# Mutating an antibody Fv against a Chryseobacterium repeat protein

The target was a tetratricopeptide repeat protein from Chryseobacterium, possibly just one domain of it. The site was a mostly helical surface where hydrophobic side chains lay among lysines and aspartates.

Target sequence: NKFDVGIFLLKKIIQKFPSRVVAYLNLADNYWAINDKDLAKKNYKKYIELMKSQNKDQSKIPQRVFERIK

Starting Fv: VH: QVQLQQSGPELVRPGVSVKISCKGSGYTSRYYSMHWVKQSHAKSLEWIGVFLTPSGYKNYNQKFKGRATMTVDKSSSTAYMELARLTSEDSAIYYCARIQLHPGGVHLPIYWGQGTSVTVSS VL: DIVLTQSPASLAVSLGQRATISCRASESLESLGFQVLNWFQQKPGQPPKLLISAADFDVSGVPARFIGSGSGTDFSLNIHPVEEDDTAMYFCQQLGGSRRTFGGGTKLEIK

The predicted pose of the binder on its target:
């Protein structure tokens, strides 16, 4: 449970691959797990945005994403 | 101008505690990680831990767990690190270091305090 | 703990030449395709300054002549061309283990 290292790695993934959709989902989940809900919501919204703009199967968006961005 | 200002030098006897402050100014975001680092000699750096704000998430180096306590006073933008039961081995310069958190992949620079000298002598 | 061994302990390099500093880890620092190793510079009387993130990622405000490389257990920091302002201690730091650790440091002098 080293959320600080996980966040570091996911930010590097995004820095190198800014359109890698799953990285934003994972980063949001990490921020949510440590109760940084504002940062989590921003990353969930980016995840949804990229799922849509890349024409990905939106039925694969986890329900928690919609619940947590409210 | 972004900066971190640490409290002044401490000269203390063994067995007491010291509480070092690290006050931030010039920052526009409340989302950051604060790290604490000990330096006993020019080549002897040790990471003490990290405090993520506003979440309150903490991760301590096991070597310091139980002796080091990190806190943040959000109203004054001041972080604290208290080290208990000091011995001569705790004599060192202690640094705070702040990394602003960003929702995306932007890696912001690390800002360091000037260091706080702690001397433990009997 | 993951042990970081830096070499050499000190070196003197002529102005304009290349300085190469090595950092060897006791176990792989690869995580999710990235190397959880940073490089710091520390000038006398100053706190450390981040030079290289994740083995070879550029850091804003750091001159391009500082180049990090390596993967797994073997990493290096190259400084070319070396300038007088580069006289400092250099440290690698790993984030892969149960706690973050630093290498023993390398002193660089410009002769």
């Amino acid at each position: 449970n080293k959320f600080d290292v996980g966040i570091f790695l996911l930010k590097k993934i995004i820095q190198k691959f800014p359109s890698r959709v799953v990285a934003y989902l994972n980063l949001a989940d990490n921020y949510w797990a440590i109760n940084d809900k504002d940062l989590a919501k921003k990353n969930y919204k980016k995840y949804i945005e990229l799922m849509k703009s890349q024409n990905k199967d939106q039925s694969k968006i986890p329900q928690r994403v919609f619940e947590r961005i409210k | 101008q972004v900066q971190l200002q640490q409290s002044g030098p401490e000269l203390v006897r063994p067995g007491v505690s010291v509480k070092i402050s690290c006050k931030g100014s010039g920052y526009t975001s409340r989302y950051y990680s604060m790290h604490w680092v000990k330096q006993s000699h020019a080549k002897s750096l040790e990471w003490i831990g990290v405090f993520l704000t506003p979440s309150g998430y903490k991760n301590y180096n096991q070597k310091f767990k139980g002796r080091a306590t990190m806190t943040v006073d959000k109203s004054s933008s001041t972080a604290y690190m208290e080290l208990a039961r000091l011995t001569s081995e705790d004599s060192a310069i202690y640094y705070c270091a702040r990394i602003q958190l960003h929702p995306g992949g932007v890696h912001l620079p690390i800002y360091w305090g000037q260091g706080t000298s702690v001397t433990v002598s009997s | 703990d993951i042990v970081l061994t830096q070499s050499p302990a000190s070196l003197a390099v002529s102005l304009g030449q290349r300085a190469t500093i090595s950092c060897r880890a006791s176990e792989s620092l690869e995580s999710l395709g990235f190397q959880v190793l940073n490089w710091f510079q520390q000038k006398p009387g100053q706190p450390p300054k981040l030079l290289i993130s994740a083995a070879d990622f550029d850091v804003s405000g750091v001159p391009a002549r500082f180049i990090g490389s390596g993967s797994g257990t073997d990493f290096s920091l190259n400084i070319h061309p070396v300038e007088e302002d580069d006289t400092a201690m250099y440290f690698c730091q790993q984030l892969g283990g149960s706690r973050r650790t630093f290498g023993g440091g390398t002193k660089l002098e410009i002769k």

Numbering runs sequentially along each chain. Every structure and outcome here was computed, and none came from a binding measurement. The baseline means the best design so far.

## Step 1: Heavy-chain 31 and 104, light-chain 54

The heavy-chain mutations were Y to L at position 31 and G to F at position 104, with light-chain A to N at position 54. The tyrosine had touched target D38 and L39, the glycine backbone had hydrogen-bonded to K11, and the alanine had rested against K12.

Predicted affinity was far lower, and the starting design stayed. No reliable pose emerged to show which mutation was responsible.

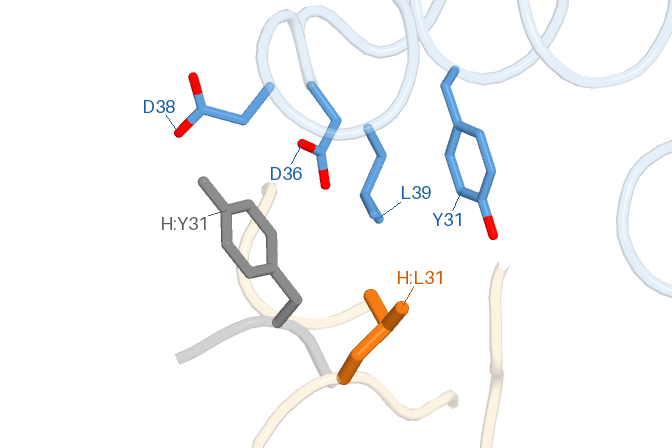
Heavy-chain Y to L at position 31 near target Y31, D36, D38 and L39, with the old side chain gray, the new one orange and the target blue. Each close-up shows one of several predicted models, with close polar atoms joined by dashes; the text follows the consensus of the predictions, so the two can differ.

## Step 2: Heavy-chain 54, light-chain 36

Heavy-chain P to I at position 54 came with light-chain V to L at position 36. The proline had grazed target D36, and the valine had packed against L9.

The pair was predicted to weaken binding and was dropped. The pose was too uncertain to supply a reason.

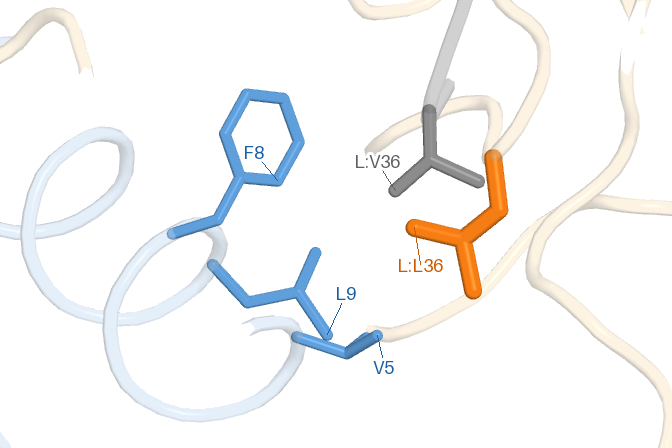
Light-chain V to L at position 36, with target V5, F8 and L9.

## Step 3: Heavy-chain 104, light-chain 34

Heavy-chain G to L at position 104 replaced the glycine bonded to target K11. Light-chain F to D at position 34 replaced a CDR-L1 ring lying against target K12, I13 and K16.

Predicted affinity was much lower, so neither was kept. There was no trustworthy pose, but aspartate would plausibly cover isoleucine and the lysines' hydrocarbon stems poorly, despite its complementary charge.

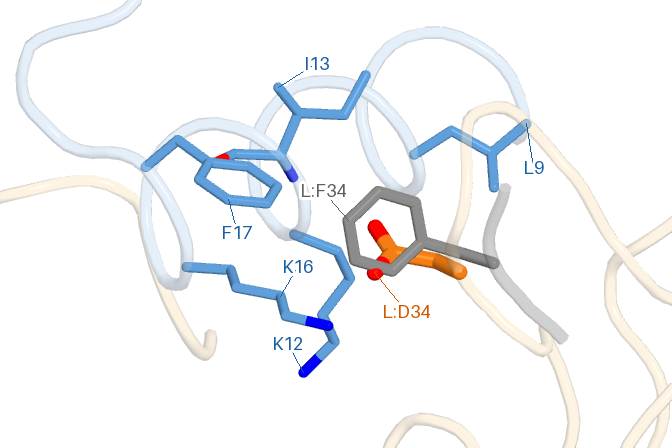
Light-chain F to D at position 34, overlaid on the earlier pose beside target K12, I13 and K16.

## Step 4: Heavy-chain 57, light-chain 53

This step combined heavy-chain Y to D at position 57 with light-chain S to W at position 53. The tyrosine had hydrogen-bonded to target N1, F3 and D4 and touched I34; the framework serine had bonded to K12.

The mutations were predicted to weaken binding and were discarded. The new contacts were uncertain, though aspartate near target D4 might have been repelled.

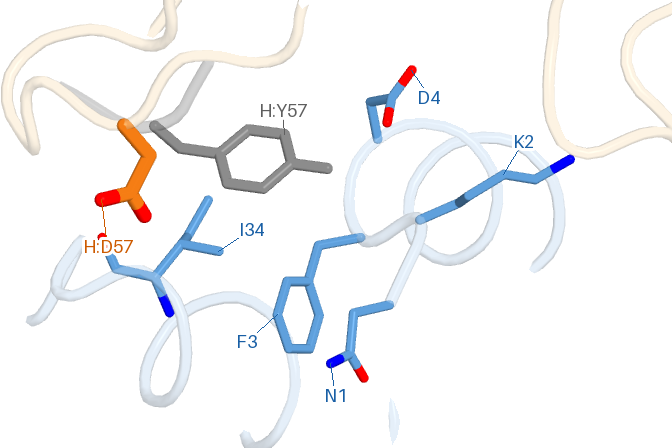
Heavy-chain Y to D at position 57, overlaid on the earlier pose beside target N1, F3 and D4.

## Step 5: Light-chain 34 and 100

The light-chain mutations were F to Y at position 34, against target K12, I13 and K16, and R to V at position 100, where CDR-L3 had formed a salt bridge with target D4.

The baseline held, as predicted affinity was far lower. No dependable pose resulted, but valine cannot form a salt bridge, making that loss a reasonable suspect.

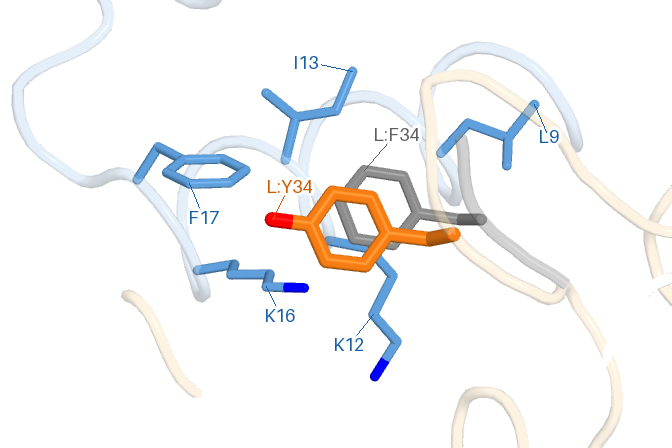
Light-chain F to Y at position 34, overlaid on the earlier pose beside target K12, I13 and K16.

## Step 6: Heavy-chain 106 and 108

Heavy-chain CDR-H3 received V to W at position 106 and L to M at position 108. The valine had only brushed target K11, and the leucine had lacked any steady contact.

Predicted affinity was higher, and this became the baseline. Tryptophan lay against target K11, I14, Q15, Y24 and L27, while methionine reached F8, K11 and K12. The added packing probably outweighed the loss of heavy-chain contacts with target D38, though neither mutation was tested alone.

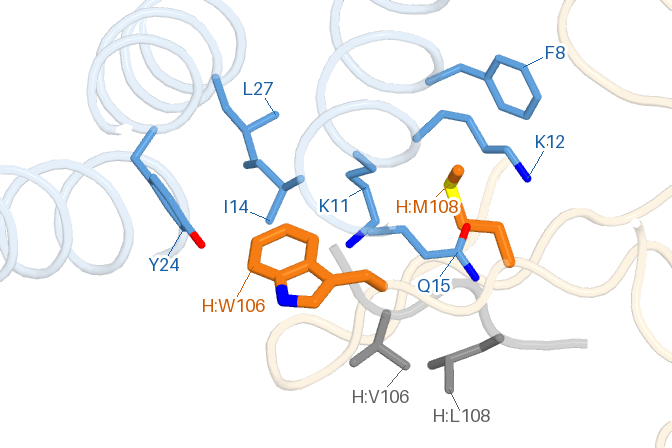
Heavy-chain V to W at position 106 and L to M at position 108, with target F8, K11, I14 and Q15.

## Step 7: Heavy-chain 102 and 104

Next came heavy-chain H to S at position 102 and G to P at position 104. The histidine backbone had bonded to target K11, and the glycine had skimmed K42.

This was predicted to weaken binding and was set aside. In a shifted pose, serine only grazed target Y31 and L39, and proline found no stable partner. Proline may have restricted a loop that needed glycine's flexibility.

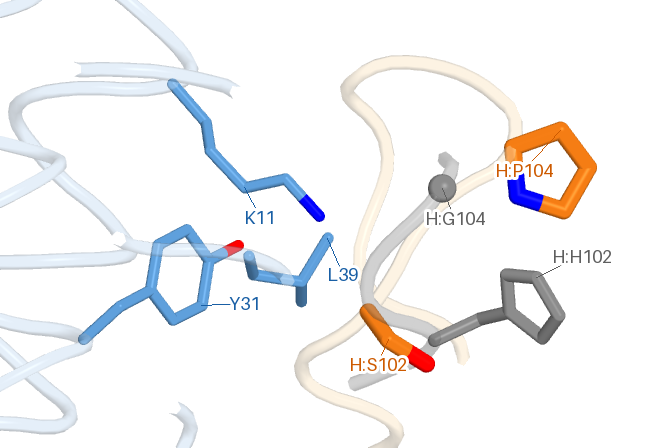
Heavy-chain H to S at position 102 and G to P at position 104 near target K11, Y31 and L39, with the old binder overlaid on the new pose.

## Step 8: Heavy-chain 31 and 106, light-chain 97

Heavy-chain Y to N at position 31 and W to T at position 106 accompanied light-chain G to S at position 97. The old residues had contacted target L39, the patch around I14, and K2, respectively.

Predicted affinity was essentially unchanged, and the baseline stayed. Threonine still touched target I14 and Q15, while asparagine and serine made only marginal contacts. Light-chain gains at target L9 and K12 may have compensated.

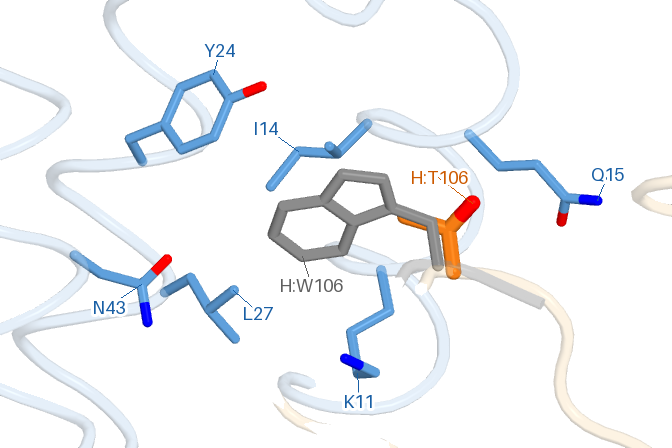
Heavy-chain W to T at position 106, with target K11, I14, Q15, Y24 and L27.

## Step 9: Heavy-chain 107, light-chain 96 and 100

Heavy-chain H to N at position 107 joined light-chain G to P at position 96 and R to W at position 100. Histidine had brushed target Q15, the glycine backbone had bonded to K2, and arginine had paired with D4.

The set was predicted to weaken binding greatly and was dropped. The complex could not be placed reliably; a lost salt bridge or a distorted CDR-L3 could have contributed.

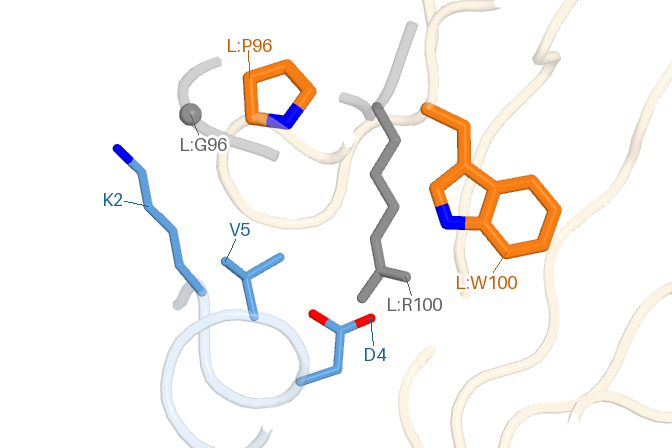
Light-chain G to P at position 96 and R to W at position 100, with target K2, D4 and V5.

## Step 10: Heavy-chain 55, 106 and 108

The heavy-chain mutations were S to M at position 55, W to Q at position 106 and M to W at position 108. Serine had touched target I34, tryptophan the I14 patch, and methionine F8, K11 and K12.

Predicted affinity came out far lower, leaving the baseline in place. The pose moved: heavy-chain M55 reached target F3 and I34, but glutamine made only glancing contacts and the new tryptophan packed against F8 alone. Poorer CDR-H3 packing was a likely cause.

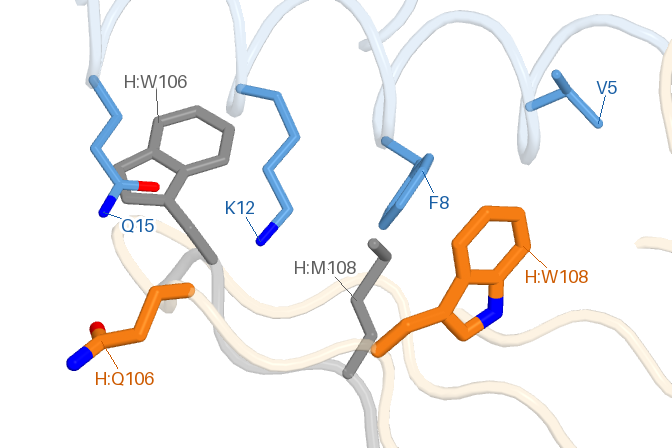
Heavy-chain W to Q at position 106 and M to W at position 108 near target F8, K12 and Q15, with the old binder overlaid on the new pose.

## Step 11: Light-chain 32 and 100

Light-chain L to F at position 32 and R to V at position 100 replaced residues contacting target L10 and D4, respectively.

With predicted affinity much lower, both were discarded. No pose was convincing, but this resembled the other large drops in which the arginine was removed.

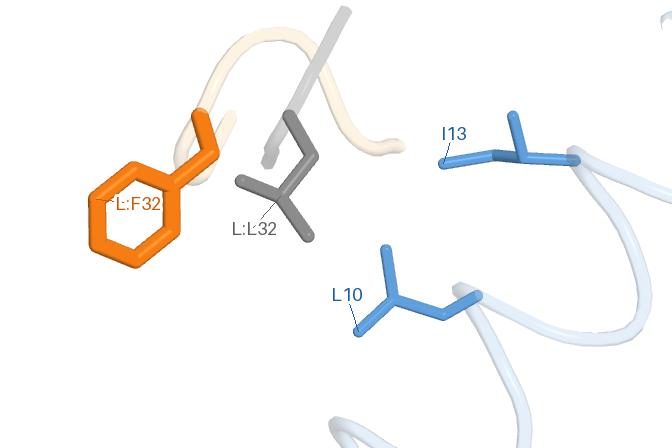
Light-chain L to F at position 32, overlaid on the earlier pose beside target L10 and I13.

## Step 12: Heavy-chain 106, light-chain 96 and 97

Heavy-chain W to T at position 106, on the target's I14 patch, came with light-chain G to Q at position 96 and G to S at position 97. Both glycine backbones had bonded to target K2.

The combination was predicted to weaken binding and was not kept. Threonine touched target I14 and Q15, glutamine retained the K2 bond, and serine lost it. These contacts resembled those in step 8 and did not explain the different outcome.

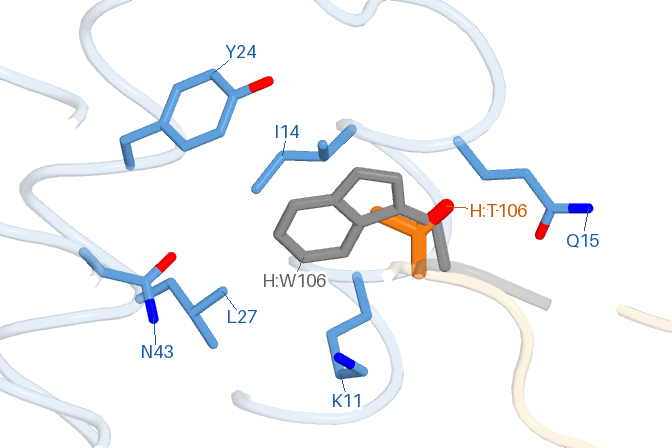
Heavy-chain W to T at position 106, shown with target K11, I14 and Q15.

## Step 13: Heavy-chain 102, light-chain 36

Heavy-chain H to E at position 102 was paired with light-chain V to N at position 36. The histidine backbone had bonded to target K11, and valine had leaned on L9.

Predicted affinity was far lower, so the baseline remained. Without a credible pose, the added charge could not be separated from the effect of putting a polar group beside leucine.

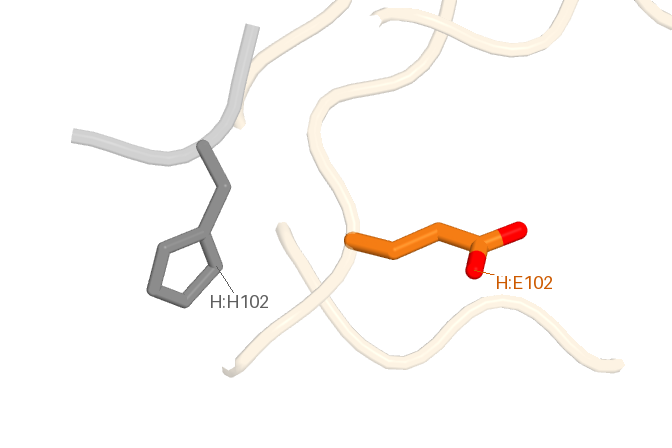
Heavy-chain H to E at position 102, overlaid on the earlier pose, with no target residue close enough to draw.

## Step 14: Heavy-chain 54, 103 and 106

This step made heavy-chain P to G at position 54, P to S at position 103 and W to T at position 106. The first proline had grazed target D36, the second had packed against L39 and K42, and tryptophan had covered the I14 patch.

Together they were predicted to strengthen binding, and all entered the baseline. The pose shifted, with the glycine backbone bonding to target N35, serine bonding to K11 through both backbone and side chain, and threonine touching K11 and Q15. Removing the prolines may have let both loops settle into these hydrogen bonds.

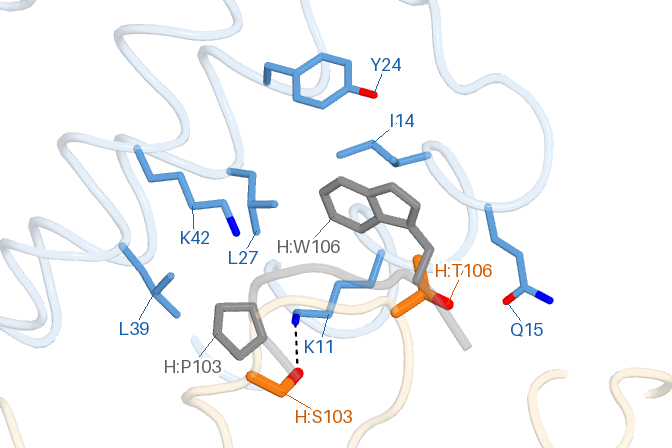
Heavy-chain W to T at position 106 and P to S at position 103, with target K11, Q15, L39 and K42.

## Step 15: Heavy-chain 54 and 106

Heavy-chain G to L at position 54 and T to M at position 106 replaced the glycine bonded to target N35 and the threonine against K11 and Q15.

Predicted affinity was much lower, and neither carried forward. Leucine merely brushed target I34 and N35, methionine kept only Q15, and heavy-chain S103 lost its side-chain bond to target K11. The missing hydrogen bonds probably mattered.

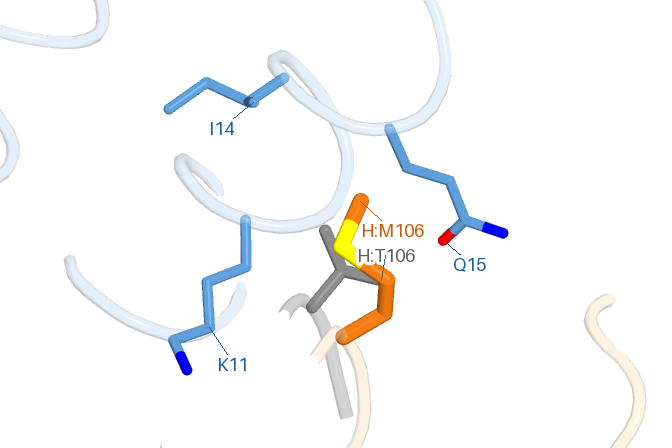
Heavy-chain T to M at position 106, with target K11, I14 and Q15.

## Step 16: Light-chain 38 and 57

The light-chain mutations were N to R at position 38, which had skimmed target F8, and F to L at position 57, which had covered target K12, Q15 and K16.

They were predicted to weaken binding and were dropped. Arginine found no lasting contact, leucine reached only target K12, and light-chain S53 lost its bond to that lysine. Leucine may have been too small to replace the ring.

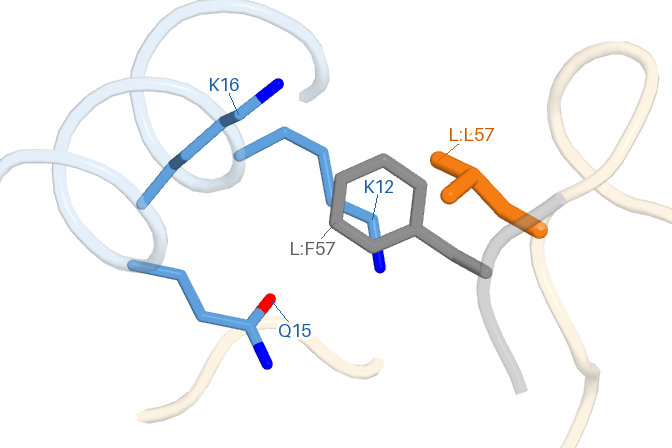
Light-chain F to L at position 57, with target K12, Q15 and K16.

## Step 17: Heavy-chain 55, light-chain 36

Heavy-chain S to N at position 55 accompanied light-chain V to A at position 36. Serine had lightly touched target A33, I34 and N35, while valine had packed against L9.

Predicted affinity was higher, making this the baseline. Asparagine hydrogen-bonded to the target A33 backbone and rested on I34, whereas alanine had no steady contact. The amide's longer reach was a plausible source of the gain, although it was not isolated.

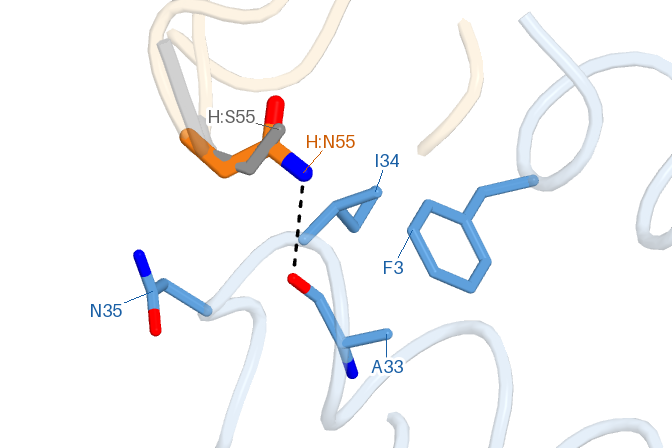
Heavy-chain S to N at position 55, with target F3, A33, I34 and N35.

## Step 18: Heavy-chain 33 and 57, light-chain 53

Heavy-chain S to I at position 33 and Y to S at position 57 joined light-chain S to L at position 53. The old residues had respectively grazed target D4, packed against N1 and hydrogen-bonded to K12.

The set was predicted to weaken binding sharply and was rejected. In an altered pose, isoleucine met target D4, leucine met V5 and L9, and serine made no steady contact. The new packing apparently failed to repay lost hydrogen bonds to target K12, Y31 and N35.

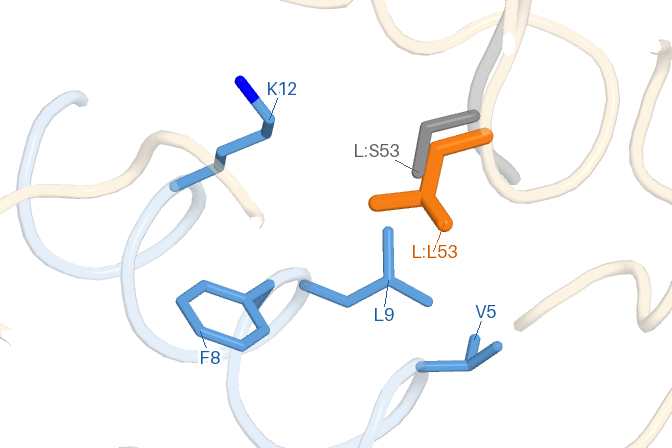
Light-chain S to L at position 53 near target V5, L9 and K12, with the old binder overlaid on the new pose.

## The final design and what this target wants

The best design came from step 17, with a confidently modelled interface and far higher predicted affinity than the start. It carried heavy-chain G54, N55, S103, T106 and M108, plus light-chain A36.

Final Fv: VH: QVQLQQSGPELVRPGVSVKISCKGSGYTSRYYSMHWVKQSHAKSLEWIGVFLTGNGYKNYNQKFKGRATMTVDKSSSTAYMELARLTSEDSAIYYCARIQLHSGGTHMPIYWGQGTSVTVSS VL: DIVLTQSPASLAVSLGQRATISCRASESLESLGFQALNWFQQKPGQPPKLLISAADFDVSGVPARFIGSGSGTDFSLNIHPVEEDDTAMYFCQQLGGSRRTFGGGTKLEIK

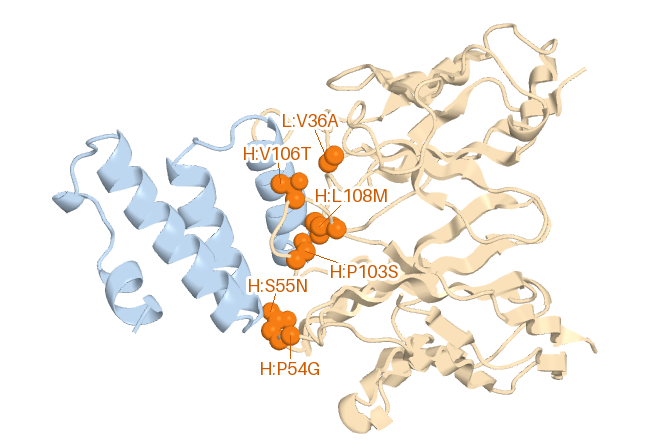
The final complex, with the target pale blue, the binder pale orange and side chains differing from the start as orange spheres.

Because mutations always came in groups, preferences at single positions remain inferences. In heavy-chain CDR-H3, the predictions favored a flexible hydrophobic M108 against target I7, F8 and K11, with small polar S103 and T106 beside that lysine. Tryptophan's broad contact at position 106 proved dispensable. In heavy-chain CDR-H2, they favored glycine at 54 and an amide at 55, bonding to target N35 and A33.

On the light-chain side, the predictions favored aromatic F34 and F57 over the target helix around K12, a small hydroxyl at 53 to bond with that lysine, and positively charged R100 opposite target D4.

They disfavored every combination that removed light-chain R100, replaced heavy-chain G104 or Y57, or put a bulky hydrophobic residue at heavy-chain 54 or light-chain 53. Overall, they favored covering target F8 and the lysine stems while preserving the surrounding hydrogen bonds and salt bridge.